# Nanobody design against a transcobalamin-like domain

The target is a transcobalamin-like C-terminal domain-containing protein from Bacillaceae.

Target sequence: MKKWLFSFLVVLVMLTGCANDGEGASSEVTDPIDVDIIISLDNDAERLVDETLTVNDGANLLEVLTDEYDIEKTADGFIQSIEGHAQTSSAFWLFDVNGAPSEVGAGDVELSDGDDIHFDLHEYEG

Starting nanobody, numbered sequentially rather than by an antibody scheme: DVQLQESGGGLVQAGGSLRLSCAASGSISSLRLIGWWRQAPGKEREFVARIMAGGGIFLADSVKGRFTISIDSAENTLALQMNRLKPEDTAVYYCFAIYRDEYWGQGTQVTVSS

Backbone model:
Amino acid sequence: MKKWLFSFLVVLVMLTGCANDGEGASSEVTDPIDVDIIISLDNDAERLVDETLTVNDGANLLEVLTDEYDIEKTADGFIQSIEGHAQTSSAFWLFDVNGAPSEVGAGDVELSDGDDIHFDLHEYEG
Amino acid sequence: DVQLQESGGGLVQAGGSLRLSCAASGSISSLRLIGWWRQAPGKEREFVARIMAGGGIFLADSVKGRFTISIDSAENTLALQMNRLKPEDTAVYYCFAIYRDEYWGQGTQVTVSS
């Protein structure tokens, strides 16, 4: 039993030597962080997504979302639709980072451990 | 609180151009969204154009190819360049912004005569 456990640990150590950011084949997360993602409708009346993702420290939020979810974007990389729900003339995809409105687009957010990301699509009354 | 003030409205003949401006009391680059809506007499307010945080631009189909929206970071103003104006573009044009709350300007009248 002890020798088997040591063999198992040696295999795990060999797997942890891979580079992050997907450089090379199947590069695993080398500096893992956890981030919470909520994607909701109508001021959090319905949650489409409520999960924790493990990603590399400093990962780009738009790239993470694009890899994990059904995202439609403009040619310039701006979100039009998430999980089949598109913006309209009066309904917008806006997001908070750690409870505060984001002042940048998703493509300019670098993720840190424990980040809470909340996207919501709701109608704004004019 | 964000205060918004429109300018540049007026009377113009069909086919003409106008440039609207919106001055903001706080940094426009800190807003989640800033844009233009319009309301014609007897009609509901309708979307014209917006810029999202990060620079994403969205235009209503009725104005694509005729209107251009931009931010002048040095002047801290939002602009709407309106070309090839039509009588149906006649409306009060409102500057609109989102951060935590919605913020609206008082509006500027645009009148396009045939």

All structures and binding effects described here are computed, not measured.

## Mutant 1

Leu33Arg, Arg50Asn and Gly55Arg together are strongly disfavored by the calculation. In the starting nanobody, Leu33 of CDR1 and Arg50 of CDR2 both rest against Phe92, an aromatic residue on a target strand, while Gly55 of CDR2 grazes the target's Phe78. The mutant has no reliably modelled binding orientation. Putting a charge beside Phe92 and shortening another of its partners may spoil the packing, but the three effects cannot be separated.

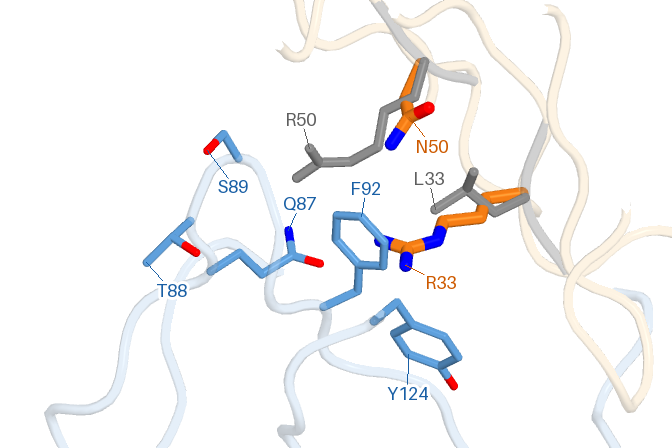
Leu33Arg and Arg50Asn are laid onto the earlier pose near target Phe92 and Tyr124, with old side chains gray, new ones orange and target residues blue. These views use one predicted model apiece and draw its polar contacts as dashes; only those that persist from model to model count as bonds in the text.

## Mutant 2

The combination of Ser30Asp, Gly55Ser and Tyr99Phe ranks lower than the starting design. Ser30 of CDR1 lies at the fringe of the target's Glu103, Gly55 is near Phe78, and Tyr99 of CDR3 leans on the target's Pro101. The new complex cannot be placed with confidence. Repulsion between Asp30 and Glu103 is plausible, although losing the glycine or the tyrosine hydroxyl could also matter.

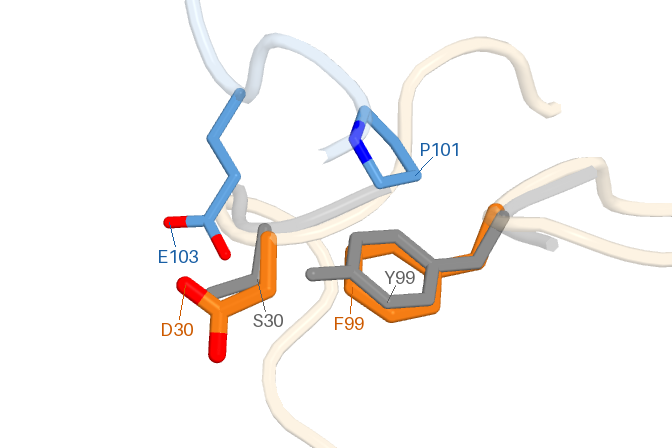
Tyr99Phe and Ser30Asp are superimposed on the earlier pose beside target Pro101 and Glu103.

## Mutant 3

With Met52Ile, Gly56Ala and Phe58Asp, all in CDR2, the nanobody is predicted to bind much more weakly. Originally, Met52 brushes the target's Gln87, Trp93 and Leu94, Gly56 brushes Phe78, and Phe58 lies against Thr74 and Gln80. No dependable pose emerges for the mutant. Exchanging a broad ring for a small carboxylate may be costly, as may stiffening the loop with a branched residue and one fewer glycine.

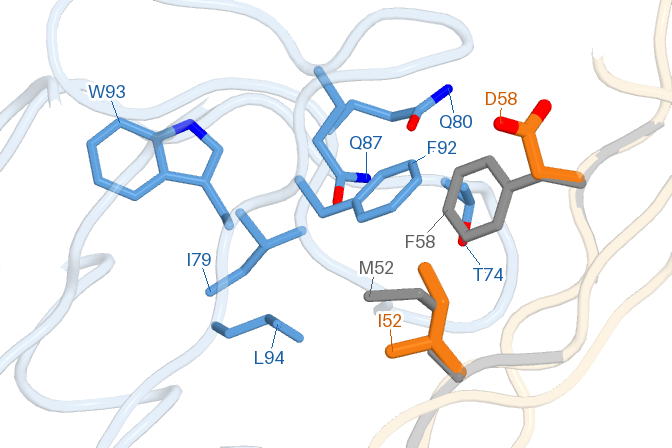
Phe58Asp and Met52Ile are overlaid on the earlier pose with target Thr74, Gln80, Gln87 and Leu94.

## Mutant 4

Phe58Tyr is predicted to be neutral. The ring keeps its contact with the target's Thr74, gives up packing on Gln80 and forms a hydrogen bond to Gln87. The gain and loss appear to balance, suggesting that this site tolerates a polar group. The starting sequence remains the best design so far.

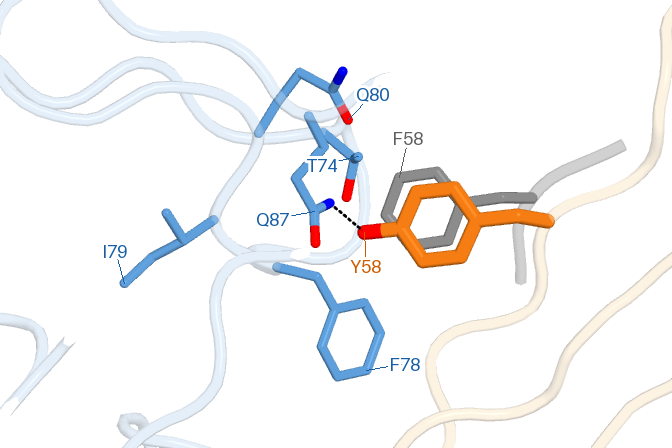
Phe58Tyr is shown with target Thr74, Gln80 and Gln87.

## Mutant 5

Combining Arg50Asp, Phe58Tyr and Tyr99His is predicted to be highly deleterious. The original side chains meet the target at Phe92, at Thr74 and Gln80, and at Pro101, respectively; their replacements yield no trustworthy arrangement. Because Phe58Tyr is neutral alone, suspicion falls on the other two. Asp50 reverses a charge and has far less reach than arginine, while His99 offers Pro101 a smaller, more polar ring.

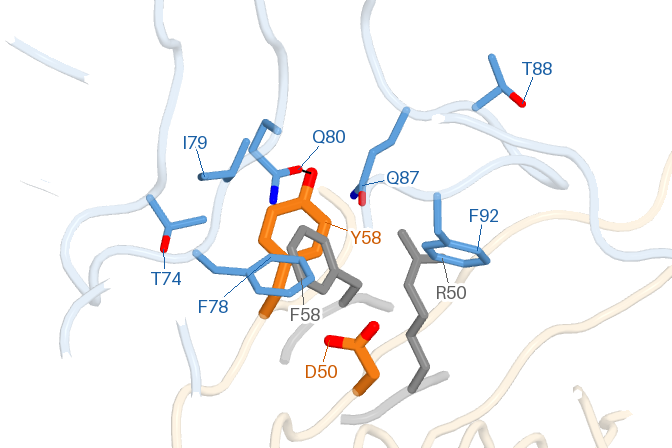
Phe58Tyr and Arg50Asp appear with target Thr74, Gln80, Gln87 and Phe92.

## Mutant 6

Ala53Val is strongly favored by the calculation. Like alanine, the valine in CDR2 sits against Glu103 and Val104 on a target loop, and the nanobody's Ser30 now packs against Glu103 too. The added methyl groups probably fill space beside Val104 and the nonpolar stem of Glu103, improving a contact that already exists. This mutant becomes the best design so far, and Val53 is carried forward.

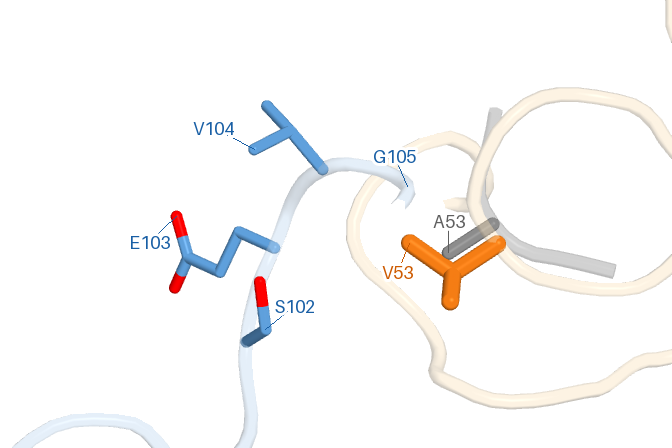
Ala53Val is shown beside target Glu103 and Val104.

## Mutant 7

Ile98Met ranks far below the Val53 design. Ile98 of CDR3 spans the target's Phe92, Leu94 and Tyr124, whereas methionine retains only Phe92. Elsewhere in the nanobody, Trp37 switches from Phe92 to Tyr124, Ser30 leaves Glu103, Arg50 gains a hydrogen bond to the Ser89 backbone, and Phe58 meets Gln87. In this setting the flexible methionine seems to cover the hydrophobic patch less well, and the new contacts do not compensate.

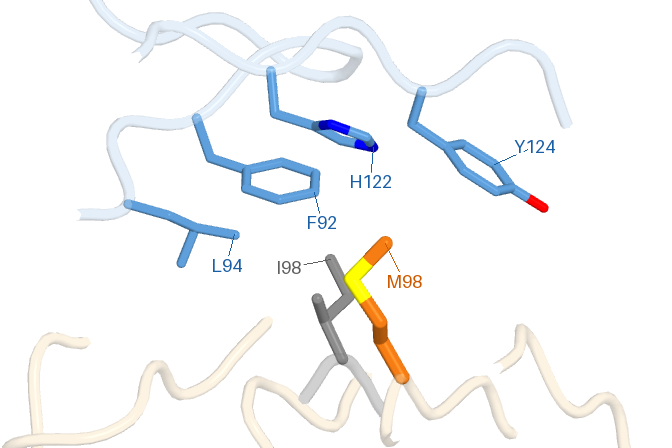
Ile98Met is shown with target Phe92, Leu94, His122 and Tyr124.

## Mutant 8

The calculation heavily disfavors the set Gly55Ala, Phe58Leu and Tyr99Pro. In the best design so far, these positions lie by the target's Phe78, Thr74 and Pro101, respectively. The mutant's placement is too uncertain to assign contacts. Proline removes the ring that covers Pro101 and constrains the CDR3 backbone, making it a reasonable suspect, though its effect is not isolated.

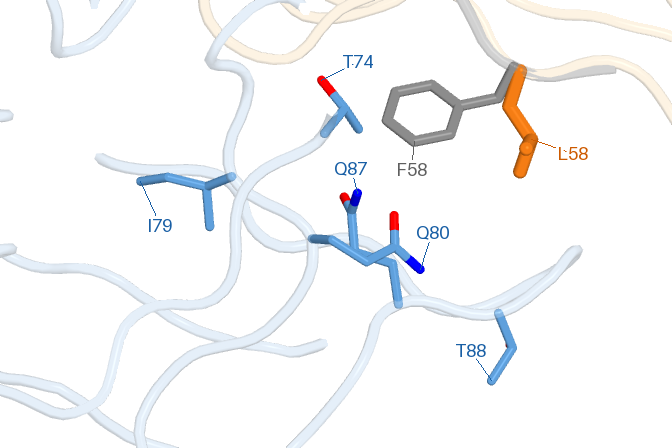
Phe58Leu is laid onto the earlier pose near target Thr74, Gln80 and Gln87.

## Mutant 9

Much weaker binding is predicted for Leu33Asn, Phe58Tyr and Tyr99Asp together. The model gives no convincing pose. Tyr58 is tolerated in the starting design, so the likelier causes are Asn33 and Asp99: each puts a small polar group where a larger, more hydrophobic side chain meets a target ring, Phe92 in one case and Pro101 in the other.

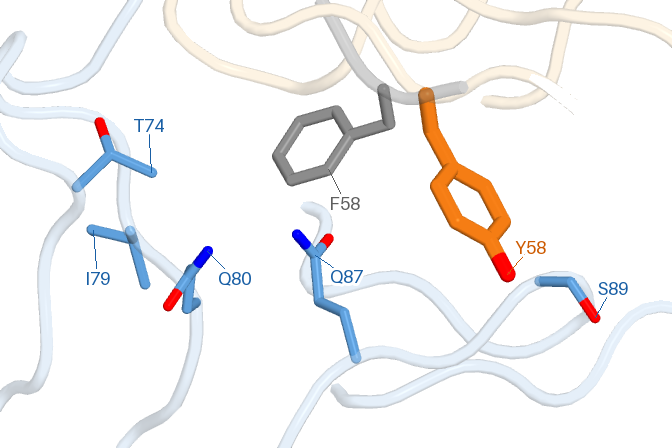
Phe58Tyr is drawn with target Thr74, Gln80 and Gln87.

## Mutant 10

Met52Glu, Phe58Leu and Ile98Met together rank higher than the Val53 design. Where Met52 makes only glancing contacts, Glu52 hydrogen-bonds to the target's Gln87 and packs against Phe92. Leu58 leaves Thr74 and lightly touches Thr88 and Ser89. Met98 gives up Leu94 but holds Phe92 and Tyr124 and reaches His122.

Neighboring nanobody residues adjust as well. Arg32 gains contact with Phe92, Leu33 and Trp37 gain Tyr124, and Trp37 and Arg50 stop packing on Phe92. Since Ile98Met alone is strongly disfavored, its effect evidently depends on its surroundings. The Glu52 hydrogen bond may help, but no single substitution can be credited. All three join Val53 in the best design so far.

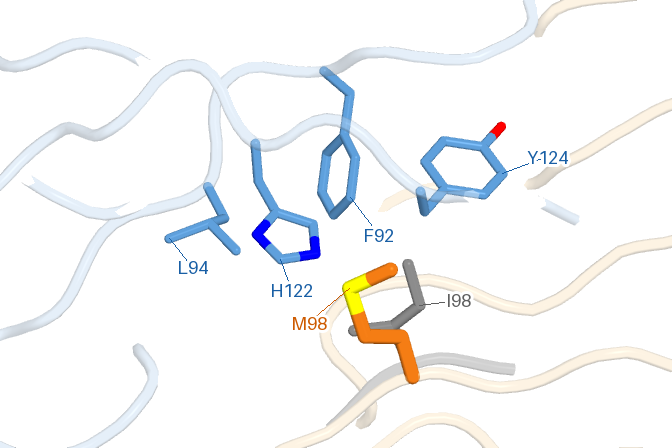
Ile98Met is shown among target Phe92, Leu94, His122 and Tyr124.

## Mutant 11

Gly54Ser is predicted to be very deleterious. Gly54 of CDR2 sits at the edge of the target's Phe78, Val104 and Gly105. Serine presses against Phe78, but the adjacent Val53 loses Val104, and Arg32 of CDR1 loses its hydrogen bond to the target's Phe95 backbone. Even a small side chain seems to disturb the seating of the loop, whether through crowding or by restricting its backbone.

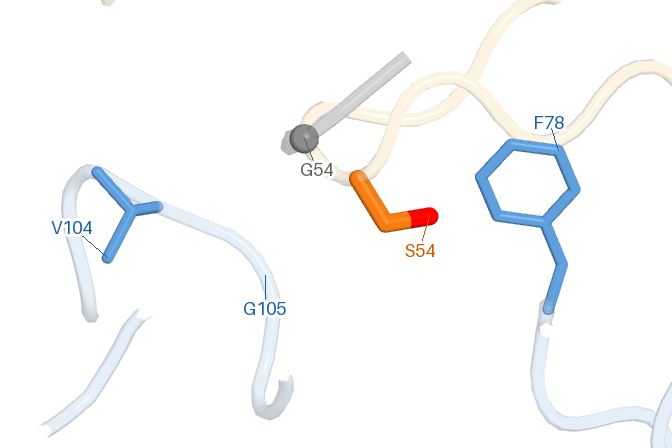
Gly54Ser is shown near target Phe78, Val104 and Gly105.

## Mutant 12

The Phe96Tyr mutant ranks far lower than the best design so far. Either ring at this CDR3 position packs against the target's Tyr124. With tyrosine, however, the nanobody's Arg32 loses both its Phe92 contact and its hydrogen bond to the Phe95 backbone, and Leu33 loses Tyr124. The hydroxyl may shift the surrounding interface, although the local contact does not reveal how.

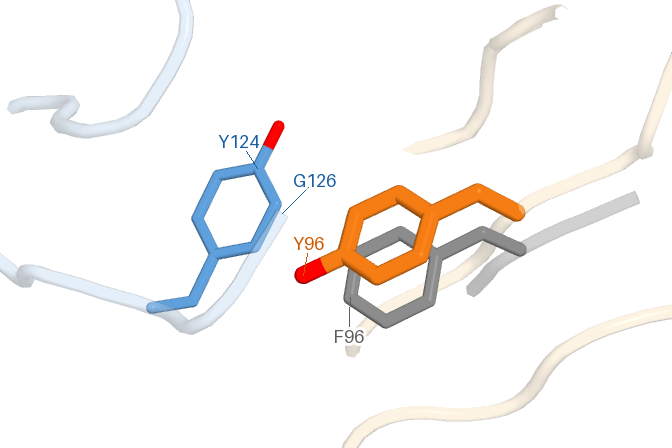
Phe96Tyr is shown with target Tyr124 and Gly126.

## Mutant 13

Ser29Leu, Gly55Val and Gly56Ile are together predicted to weaken binding greatly. Ser29 of CDR1 only skims the target's Glu103, and both glycines skim Phe78. No credible complex is obtained. Hydrophobic side chains might seem suited to Phe78, but valine and isoleucine branch close to the backbone and may prevent the bend that glycines allow in CDR2. A contribution from Leu29 cannot be excluded.

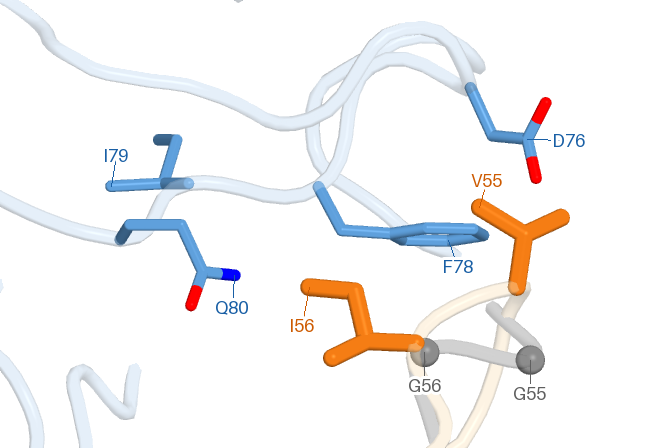
Gly56Ile and Gly55Val are superimposed on the earlier pose near target Asp76, Phe78 and Gln80.

## Mutant 14

Arg50His, Glu52Gln and Met98Tyr rank, as a group, far beneath the best design so far. In that design, Arg50 hydrogen-bonds to the target's Tyr124 and to the backbone of Thr88 and Ser89; histidine instead packs against Phe92. Gln52 keeps the Gln87 bond and adds one to the Trp93 backbone, but leaves Phe92. Tyr98 retains His122 and Tyr124 while trading Phe92 for Leu94.

The nanobody's Phe47 and Leu58 now meet Phe92, Arg32 and Leu33 no longer do, and Arg100 loses Pro101. Both the missing arginine bonds and this reshuffling could account for the decline.

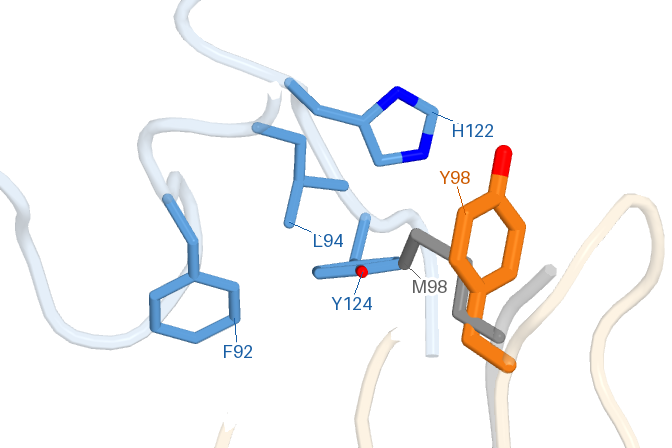
Met98Tyr is shown with target Phe92, Leu94, His122 and Tyr124.

## Mutant 15

Gly54Arg is sharply disfavored by the calculation. A long, charged side chain replaces the glycine near the target's Phe78, Val104 and Gly105, and the binding orientation becomes uncertain. Together with Gly54Ser, this suggests that the position needs glycine's small size or backbone freedom.

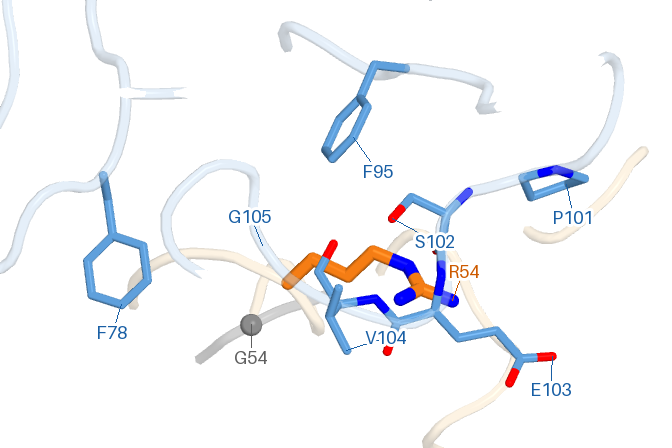
Gly54Arg is overlaid on the earlier pose among target Phe78, Glu103, Val104 and Gly105.

## Mutant 16

With Leu33Val, the nanobody is predicted to bind far more weakly. Leucine bridges the target's Phe92 and Tyr124, but the shorter valine reaches only Phe92. The nanobody's Arg50 loses its hydrogen bond to Tyr124 and packs on Phe92, while Arg32 loses that ring. Hydrophobicity alone appears insufficient here; length and shape also seem to matter.

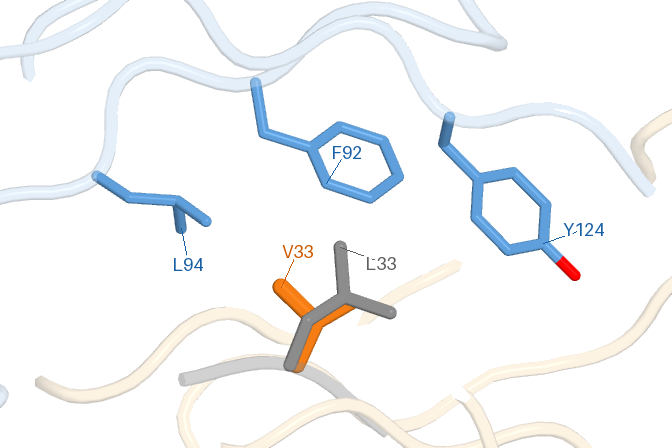
Leu33Val is shown with target Phe92, Leu94 and Tyr124.

## Mutant 17

Arg50Lys is predicted to be severely deleterious. Lysine preserves the positive charge, yet the mutant has no well-defined pose. Arginine's broad guanidinium group can donate hydrogen bonds in several directions, linking the target's Tyr124 to the Thr88 and Ser89 backbone. The compact amine of lysine probably cannot reproduce that geometry.

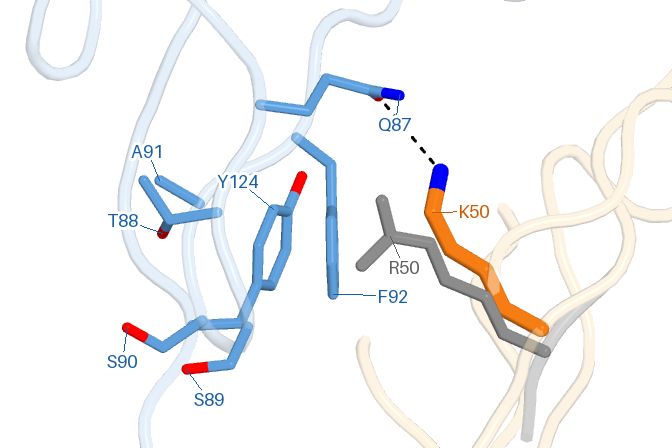
Arg50Lys is laid onto the earlier pose near target Thr88, Ser89 and Tyr124.

## The final design

Mutant 10 is the best overall, carrying Met52Glu, Ala53Val, Phe58Leu and Ile98Met. It is predicted to bind much more tightly than the starting nanobody, and its interface is modelled with confidence.

Final sequence: DVQLQESGGGLVQAGGSLRLSCAASGSISSLRLIGWWRQAPGKEREFVARIEVGGGILLADSVKGRFTISIDSAENTLALQMNRLKPEDTAVYYCFAMYRDEYWGQGTQVTVSS

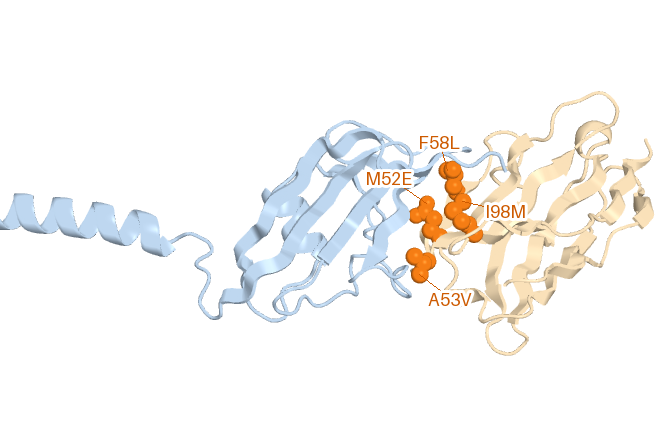
The final complex shows the target in pale blue and the nanobody in pale orange, with side chains that differ from the start as orange spheres.

## What the target wants from a binder

The predictions favor close, largely nonpolar packing around the target's Phe92 and Tyr124. In the nanobody, leucine at 33 spans both rings and phenylalanine at 96 meets Tyr124, alongside the framework's Trp37. Methionine at 98 is favored only in the company of Glu52 and Leu58. On the target's Glu103–Val104 loop, valine at 53 gives the clearest gain from a single substitution.

Polar contacts surround this packing. Arginine is favored at 50 for its bonds to Tyr124 and the Thr88–Ser89 backbone, and Glu52 pairs with Gln87. The nanobody's Arg32, never varied here, forms a salt bridge with Asp96 and a hydrogen bond to the Phe95 backbone, while Tyr99 and Arg100 cover Pro101. Position 58 appears more permissive.

The predictions argue against replacing Gly54, shortening Leu33, adding a hydroxyl to Phe96 or exchanging Arg50 even for lysine. Keeping Gly55, Gly56 and Tyr99 also seems prudent, although their replacements are disfavored only in combinations, which leave their individual roles uncertain.